# Reading a minibinder's interface with an actinomycete N-acetyltransferase

The target was an N-acetyltransferase from Actinomycetes, or possibly one domain of it: MNTTADPGALAPAREVPDAGGGVARLGVRRARLGALVDAYPAGAHDLELLVEGRPAPTELARTAAEALAADPRCRRIVFAVPEQDLDAIAWAEEAGFRYVVDVEVRAGAFSLMVVEPDWVLAQPHILEDIPLKE

The starting design was a minibinder of 94 residues: GRVYSAEEIEKIMKKVMKKKNIKSEYLGMSPNKLADIIRKNLEELKKMSDKTIKILSEKIRKKYGISVSSALFYQAFKILVRNVIKEIEKIENQ

A model of the two together, with the target as the first chain:
């Protein structure tokens, strides 16, 4: 996928080494302009990480950190991995993303992984205990 | 349904782990202990929603000190349980 030609893309795609040899590509776009628009209520400044290949988790983390630094209003970056793909979930977690929810869109079924900047994570949250009924 | 031994469940579980690419490090506990948990709770597990399995997976994670993240363990456990049950039902319908 050429993120430079993508109308939602924020910057030229970064080319990095792929785990299997060759080249992987990393980019970001506004989540509202991407395929996940029907999957969750994206904030106006939410970003979506786009990945071709399987770059190292450090490359995912660097791309996400740079995107968050460049857009102080962005509250989260969303990264969709194939549903039930445990290797992909583990890979995204190693990069600092956390699993949130499974979604189904026209393109398929995905697990949504999220990373948030420190200022979002530092904000107070109200946490409710949900009792186990079983 | 019939009663299964932990050894029988473990054999089915390992078959599912290979078929579904569930690495043992994503479960973070010994196969024989996990098989025993599944055996003891088999009929309840057949009835559980994804939400209930998520809650159960967190209880197991905390009880046994599993270091794997909450989300990764939940997903691995759910896939494992659902497919073990499918294999059992296939055996019982033959």
């Amino acid at each position: 996928m050429n993120t430079t030609a993508d109308p939602g893309a924020l910057a030229p795609a970064r080319e990095v080494p792929d785990a299997g040899g060759g080249v992987a590509r990393l980019g970001v776009r506004r989540a509202r302009l991407g395929a996940l628009v029907d999957a969750y209520p994206a904030g106006a400044h939410d970003l979506e990480l786009l990945v071709e290949g399987r770059p190292a988790p450090t490359e995912l983390a660097r791309t996400a950190a740079e995107a968050l630094a460049a857009d102080p209003r962005c509250r989260r970056i969303v990264f969709a991995v194939p549903e039930q793909d445990l290797d992909a979930i583990a890979w995204a977690e190693e990069a600092g993303f956390r699993y949130v929810v499974d979604v189904e869109v026209r393109a398929g079924a995905f697990s949504l992984m999220v990373v948030e900047p420190d200022w979002v994570l530092a904000q107070p949250h109200i946490l409710e205990d949900i009792p186990l009924k079983e | 349904g019939r009663v299964y031994s932990a050894e029988e469940i473990e054999k089915i579980m390992k078959k599912v782990m290979k078929k579904k690419n569930i690495k043992s490090e994503y479960l973070g506990m010994s196969p024989n202990k996990l098989a025993d948990i599944i055996r003891k709770n088999l009929e309840e597990l057949k009835k559980m929603s994804d939400k209930t399995i998520k809650i159960l997976s967190e209880k197991i994670r905390k009880k046994y000190g599993i270091s794997v993240s909450s989300a990764l363990f939940y997903q691995a456990f759910k896939i494992l349980v659902r497919n073990v049950i499918k294999e059992i039902e296939k055996i019982e319908n033959q």

The site on the target spanned a helix and the neighboring strands. The helix carried a hydrophobic patch of L86, I89 and A90, bordered by the acidic D87 and E93, with Q84 in the loop just before it. The strands contributed Y99, V100, D102 and S111. All structures and outcomes here were computed rather than measured, each effect coming from a comparison of predicted interfaces.

The starting binder met this surface with its fourth helix and nearby loops. From helix 4, L72 lay across the hydrophobic patch, while A71 rested against target Y99, Q75 against I89, A76 against L86, and I79 against Q84 and L86. In the binder's loops, I22 touched target L86, and Y26 covered L86, D87 and A90. Target D87 took hydrogen bonds from binder N21 and Y26 and formed a salt bridge with K23, and binder S69 hydrogen-bonded to target E93.

## 1. A71G

The A71G swap in helix 4 was predicted to boost binding. The alanine's methyl group had rested on target Y99. Glycine only grazed that ring, but binder Y74 now settled against it. Glycine usually costs a helix some stability, so the likely compensation was room: without the methyl, a larger neighbor could reach the target. This mutant became the best design so far.

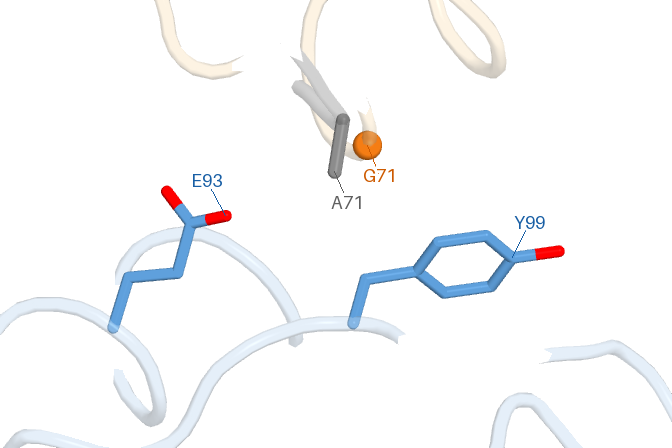
A71G beside target E93 and Y99, with the old side chain in gray, the new one in orange and the target's residues in blue. These views use one predicted model apiece and draw its polar contacts as dashes; a bond that most other predictions lack is treated as absent in the text.

## 2. G71I

At the same position, G71I made the design less likely to bind, by the model. Isoleucine made fuller contact with target Y99 than glycine had, but the binder shifted. Its Y74 came off Y99, and its Q75 lost both the contact with target I89 and a hydrogen bond to Y99. A branched side chain here apparently acted as a wedge, gaining its own contact at its neighbors' expense. G71 was kept.

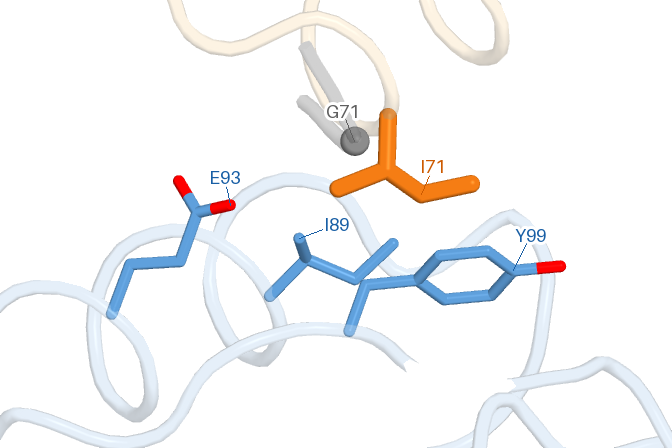
G71I with target I89, E93 and Y99.

## 3. L72G

Predicted binding fell sharply with L72G. This helix 4 leucine had spanned target L86, I89 and A90, and without it the model could not place the binder with confidence. That left no new contacts to interpret, but the swap had presumably removed the hydrophobic center of the interface. A second consecutive glycine may also have loosened the helix. The leucine stayed.

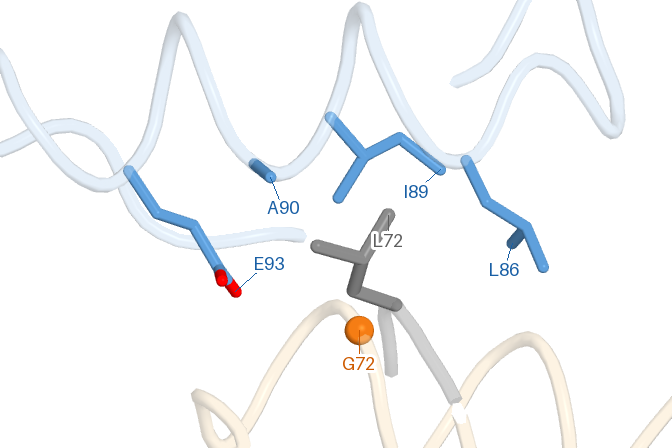
L72G with target L86, I89, A90 and E93.

## 4. L72E

The L72E mutant was far less likely to bind, by the model, than the best design so far. Again no reliable arrangement of the complex emerged. In the leucine's place, glutamate would have pressed a charge against target L86, I89 and A90, close to the acidic E93. Taken with the glycine result, this suggested that the position needed nonpolar bulk, and L72 was retained.

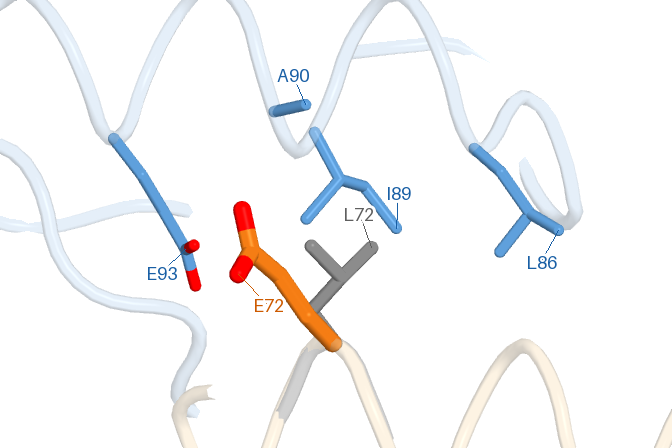
The L72E mutant laid onto the earlier design's pose, with target L86, I89, A90 and E93.

## 5. I22Y

I22Y, in a binder loop, was predicted to diminish binding greatly. Isoleucine had leaned on target L86, whereas the tyrosine mutant could not be docked with any certainty. Position 22 lay between binder N21 and K23, both of which engaged target D87, so a long aromatic side chain may have disturbed that polar network as well as the fit against L86. The swap was dropped.

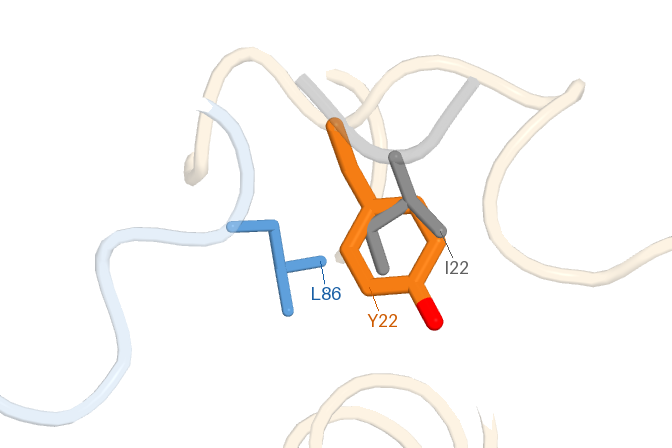
I22Y next to target L86.

## 6. K54R

K54R, in helix 3, brought a large gain in predicted binding. The lysine had only brushed target V100. Arginine lay against target Y99 and hydrogen-bonded to the backbone of V100. Since both side chains are positive, the gain probably came from shape and reach: arginine ends in a flat guanidinium group, well suited to lying beside an aromatic ring while donating a hydrogen bond to a backbone carbonyl. R54 joined G71 in the best design so far.

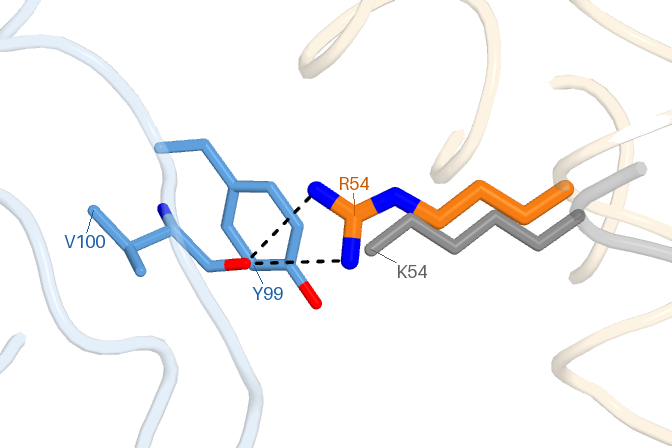
K54R with target Y99 and V100.

## 7. Q75N

Shortening a helix 4 side chain with Q75N made binding more likely, by the model. Glutamine had contacted target I89 and Y99 and hydrogen-bonded to Y99 and D102. Asparagine kept the packing and gave up those hydrogen bonds, so the contacts alone did not explain the gain. Perhaps the shorter amide fitted more easily between the target's helix and strand. N75 was carried forward with G71 and R54.

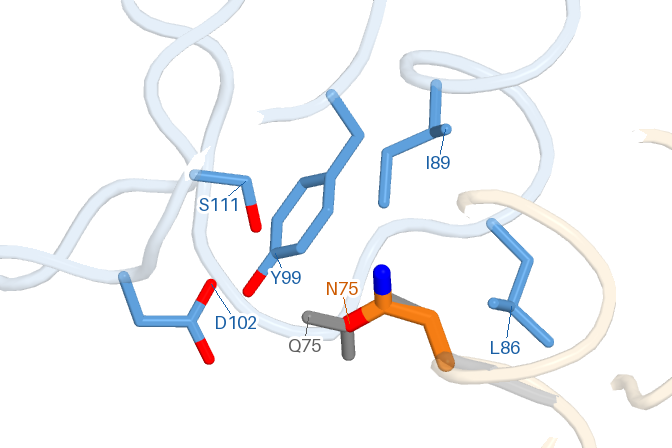
Q75N, with the old binder laid onto the new pose, among target L86, I89, Y99, D102 and S111.

## 8. R39E

The charge reversal R39E, in helix 2, left predicted binding about the same. Neither the arginine nor the glutamate made a lasting contact with the target, which was probably why so drastic a chemical change mattered so little. The best design so far kept R39.

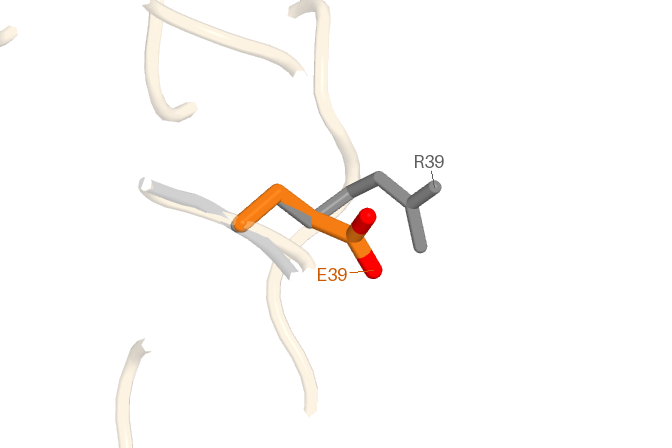
R39E, with the old binder laid onto the new pose and no target residue near enough to be drawn.

## 9. N75L

N75L was predicted to diminish binding. Asparagine had sat against target I89 and Y99; leucine kept Y99 but traded I89 for Q84, and the binder moved. In the new pose, binder L72 lost target I89, binder I79 lost Q84, and binder K78 lost a salt bridge to D102. Leucine branches like asparagine but is bulkier and nonpolar, and it seemed to fit only by displacing helix 4. Asparagine remained.

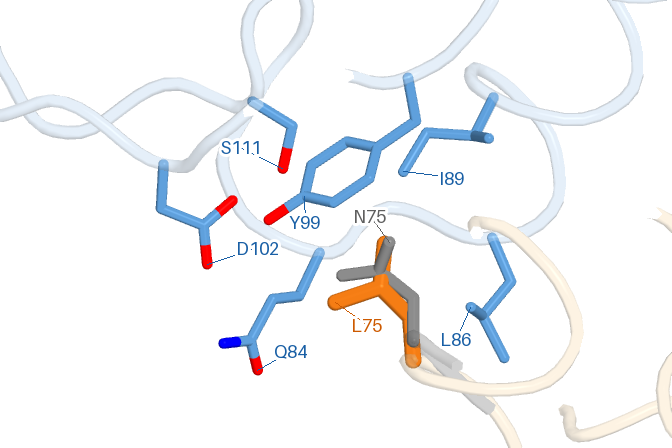
N75L among target Q84, L86, I89, Y99, D102 and S111.

## 10. Y74I

With Y74I, also in helix 4, the model found binding much less likely. The tyrosine had rested against target Y99, while isoleucine had no consistent contact with the target. Binder R54 lost its packing against Y99 too. This suggested that Y74 and R54 worked together, with the binder's ring perhaps holding the arginine or Y99 in position, a job beyond the reach of a shorter, branched side chain. Y74 was kept.

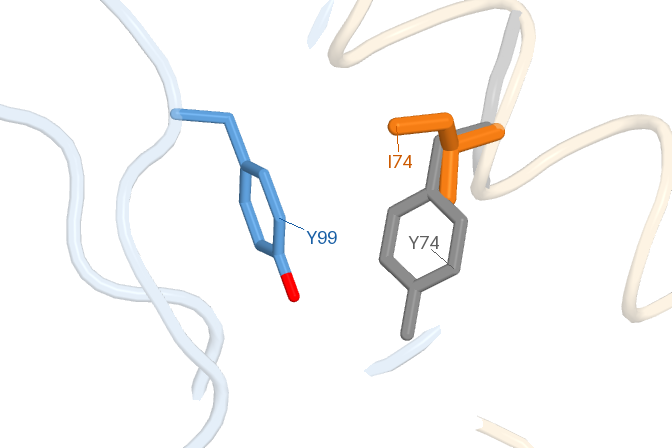
Y74I beside target Y99.

## 11. K63R

K63R, in helix 3, made no appreciable difference to predicted binding. The lysine had held no stable contact, whereas arginine reached target E134 and formed a salt bridge with it. E134 was the last residue of the target chain, outside the main site. Chain ends are often mobile and well solvated, which may explain why the new pair added little. The swap was not adopted.

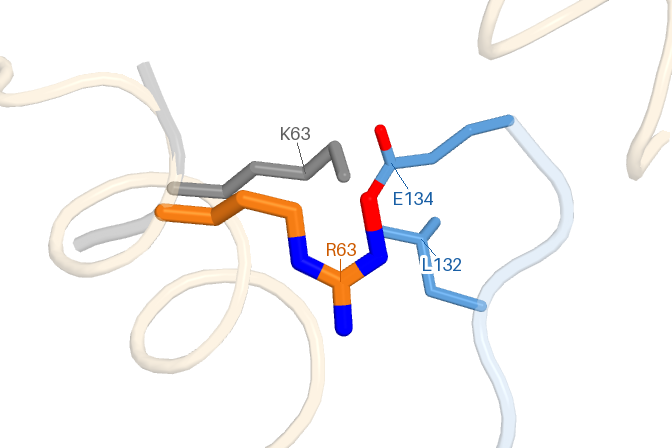
K63R with target L132 and E134.

## 12. E44A

Modelled binding weakened with E44A, in helix 2. Neither residue engaged the target in any sustained way, so the contacts offered no explanation. An indirect effect on the binder's fold or charge was possible, though nothing here established one. E44 stayed.

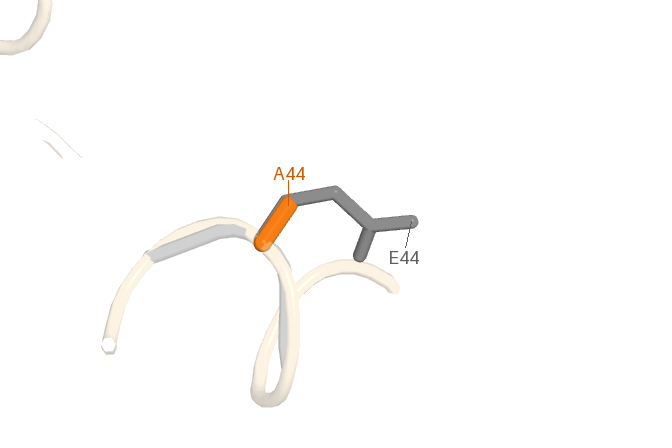
E44A, with the old binder laid onto the new pose and no target residue within drawing range.

## 13. K40A

The K40A mutant was about as likely to bind, by the model, as the best design so far. This helix 2 lysine had lacked a regular partner on the target, while alanine lay against target K133 and E134. As with K63R, contact with the target's tail appeared to be worth little, and the lysine was retained.

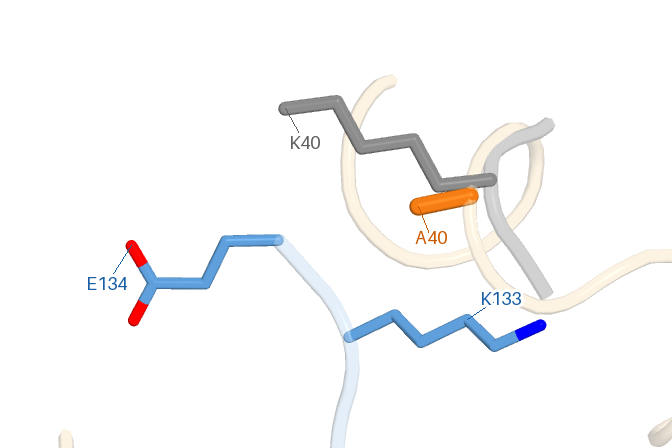
K40A with target K133 and E134.

## 14. N75M

N75M caused a steep drop in predicted binding. Methionine kept the asparagine's contacts with target I89 and Y99 and extended to Q84 and L86, so on contacts alone it might have passed for an improvement. A plausible reading was crowding: a long nonpolar side chain can touch more of the target while keeping its own helix from seating well. The swap was discarded.

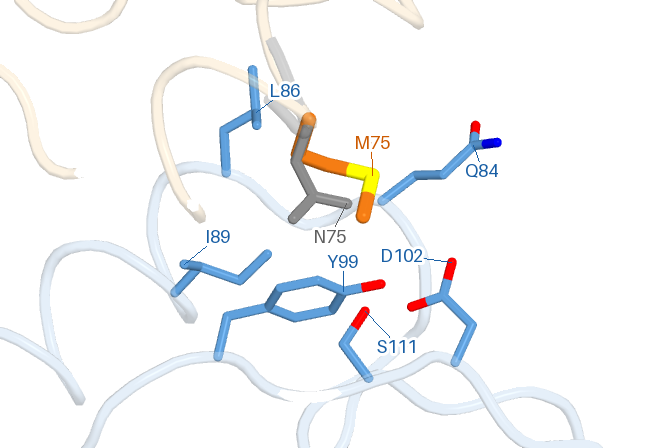
N75M among target Q84, L86, I89, Y99, D102 and S111.

## 15. Y64F

Predicted binding was essentially unchanged by Y64F, in helix 3. The swap removed a hydroxyl and preserved the ring, and neither version had a persistent contact with the target. The hydroxyl seemed to matter little to the interface, and the design kept Y64.

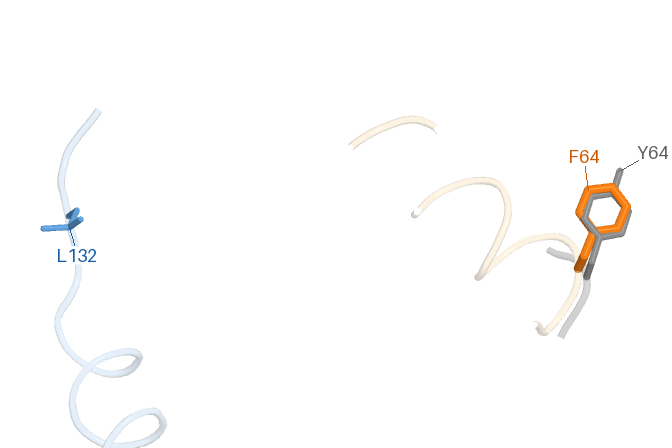
Y64F with target L132.

## 16. N75F

By the model, N75F made binding far less likely. Where asparagine had fitted against target I89 and Y99, phenylalanine left the binder without a trustworthy placement. The rigid ring was probably too large for the space. That reading agreed with the other residues tried here, since glutamine, leucine and methionine were all larger than asparagine and all fared worse. N75 stayed.

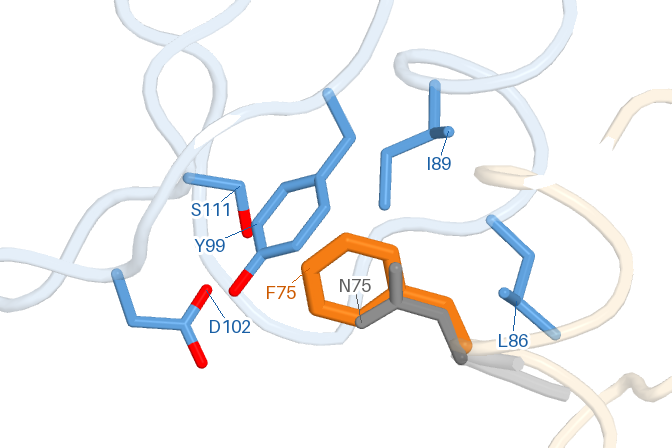
N75F with target L86, I89, Y99, D102 and S111.

## 17. K78L

K78L, in helix 4, was predicted neither to boost nor to diminish binding noticeably. The lysine's salt bridge to target D102 disappeared, and leucine made only glancing contact with target Q84. The bridge therefore looked dispensable, as ion pairs can be when water competes for both partners. By inference, its loss was also unlikely to have been the main trouble with N75L. The swap was not carried forward.

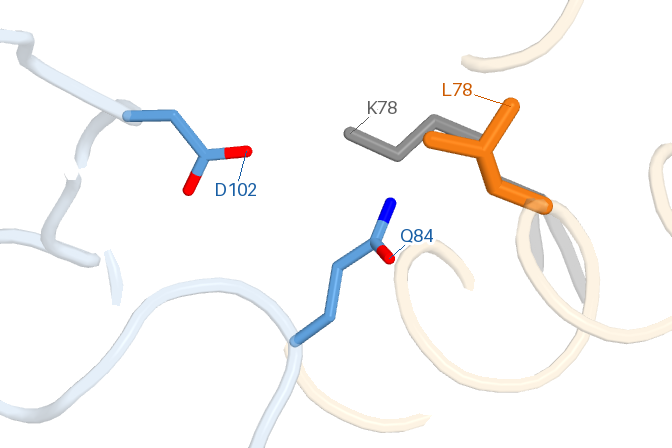
K78L with target Q84 and D102.

## The final design and what the predictions favored

The best design overall carried K54R, A71G and Q75N: GRVYSAEEIEKIMKKVMKKKNIKSEYLGMSPNKLADIIRKNLEELKKMSDKTIRILSEKIRKKYGISVSSGLFYNAFKILVRNVIKEIEKIENQ

By the model, it was far more likely to bind than the starting design, and its interface was predicted with confidence.

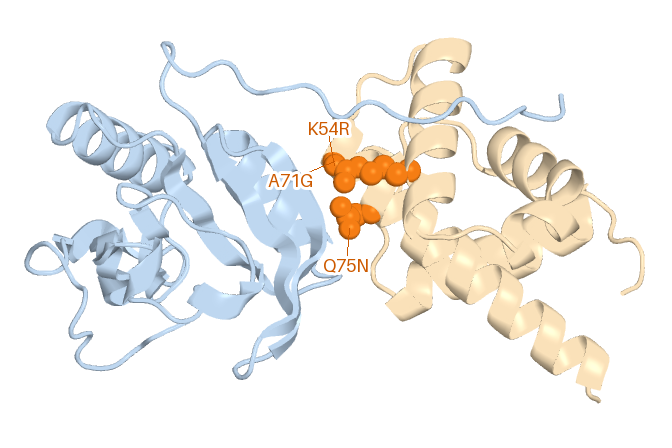
The whole final complex, with the target in pale blue, the binder in pale orange and the K54R, A71G and Q75N swaps as orange spheres.

On the target's helix, the predictions favored nonpolar cover for L86, I89 and A90. Binder L72 supplied its center and tolerated neither glycine nor glutamate. Binder I22, Y26, A76 and I79 surrounded target L86, and at position 22 the compact isoleucine did far better than tyrosine. At the rim, binder N21, K23 and Y26 offered polar partners to target D87, and S69 did so for E93, although none of these was tested by a swap.

Around target Y99, the predictions favored reach at some binder positions and small size at others: an arginine at 54 that could also bond to the V100 backbone, an aromatic ring at 74, glycine at 71, and a short polar amide at 75. They gave little reward for contacts with the target's tail or for the salt bridge to D102. The changes to avoid on this side were removing the ring at 74 and adding bulk at 71 or 75, even when the larger side chain touched more of the target.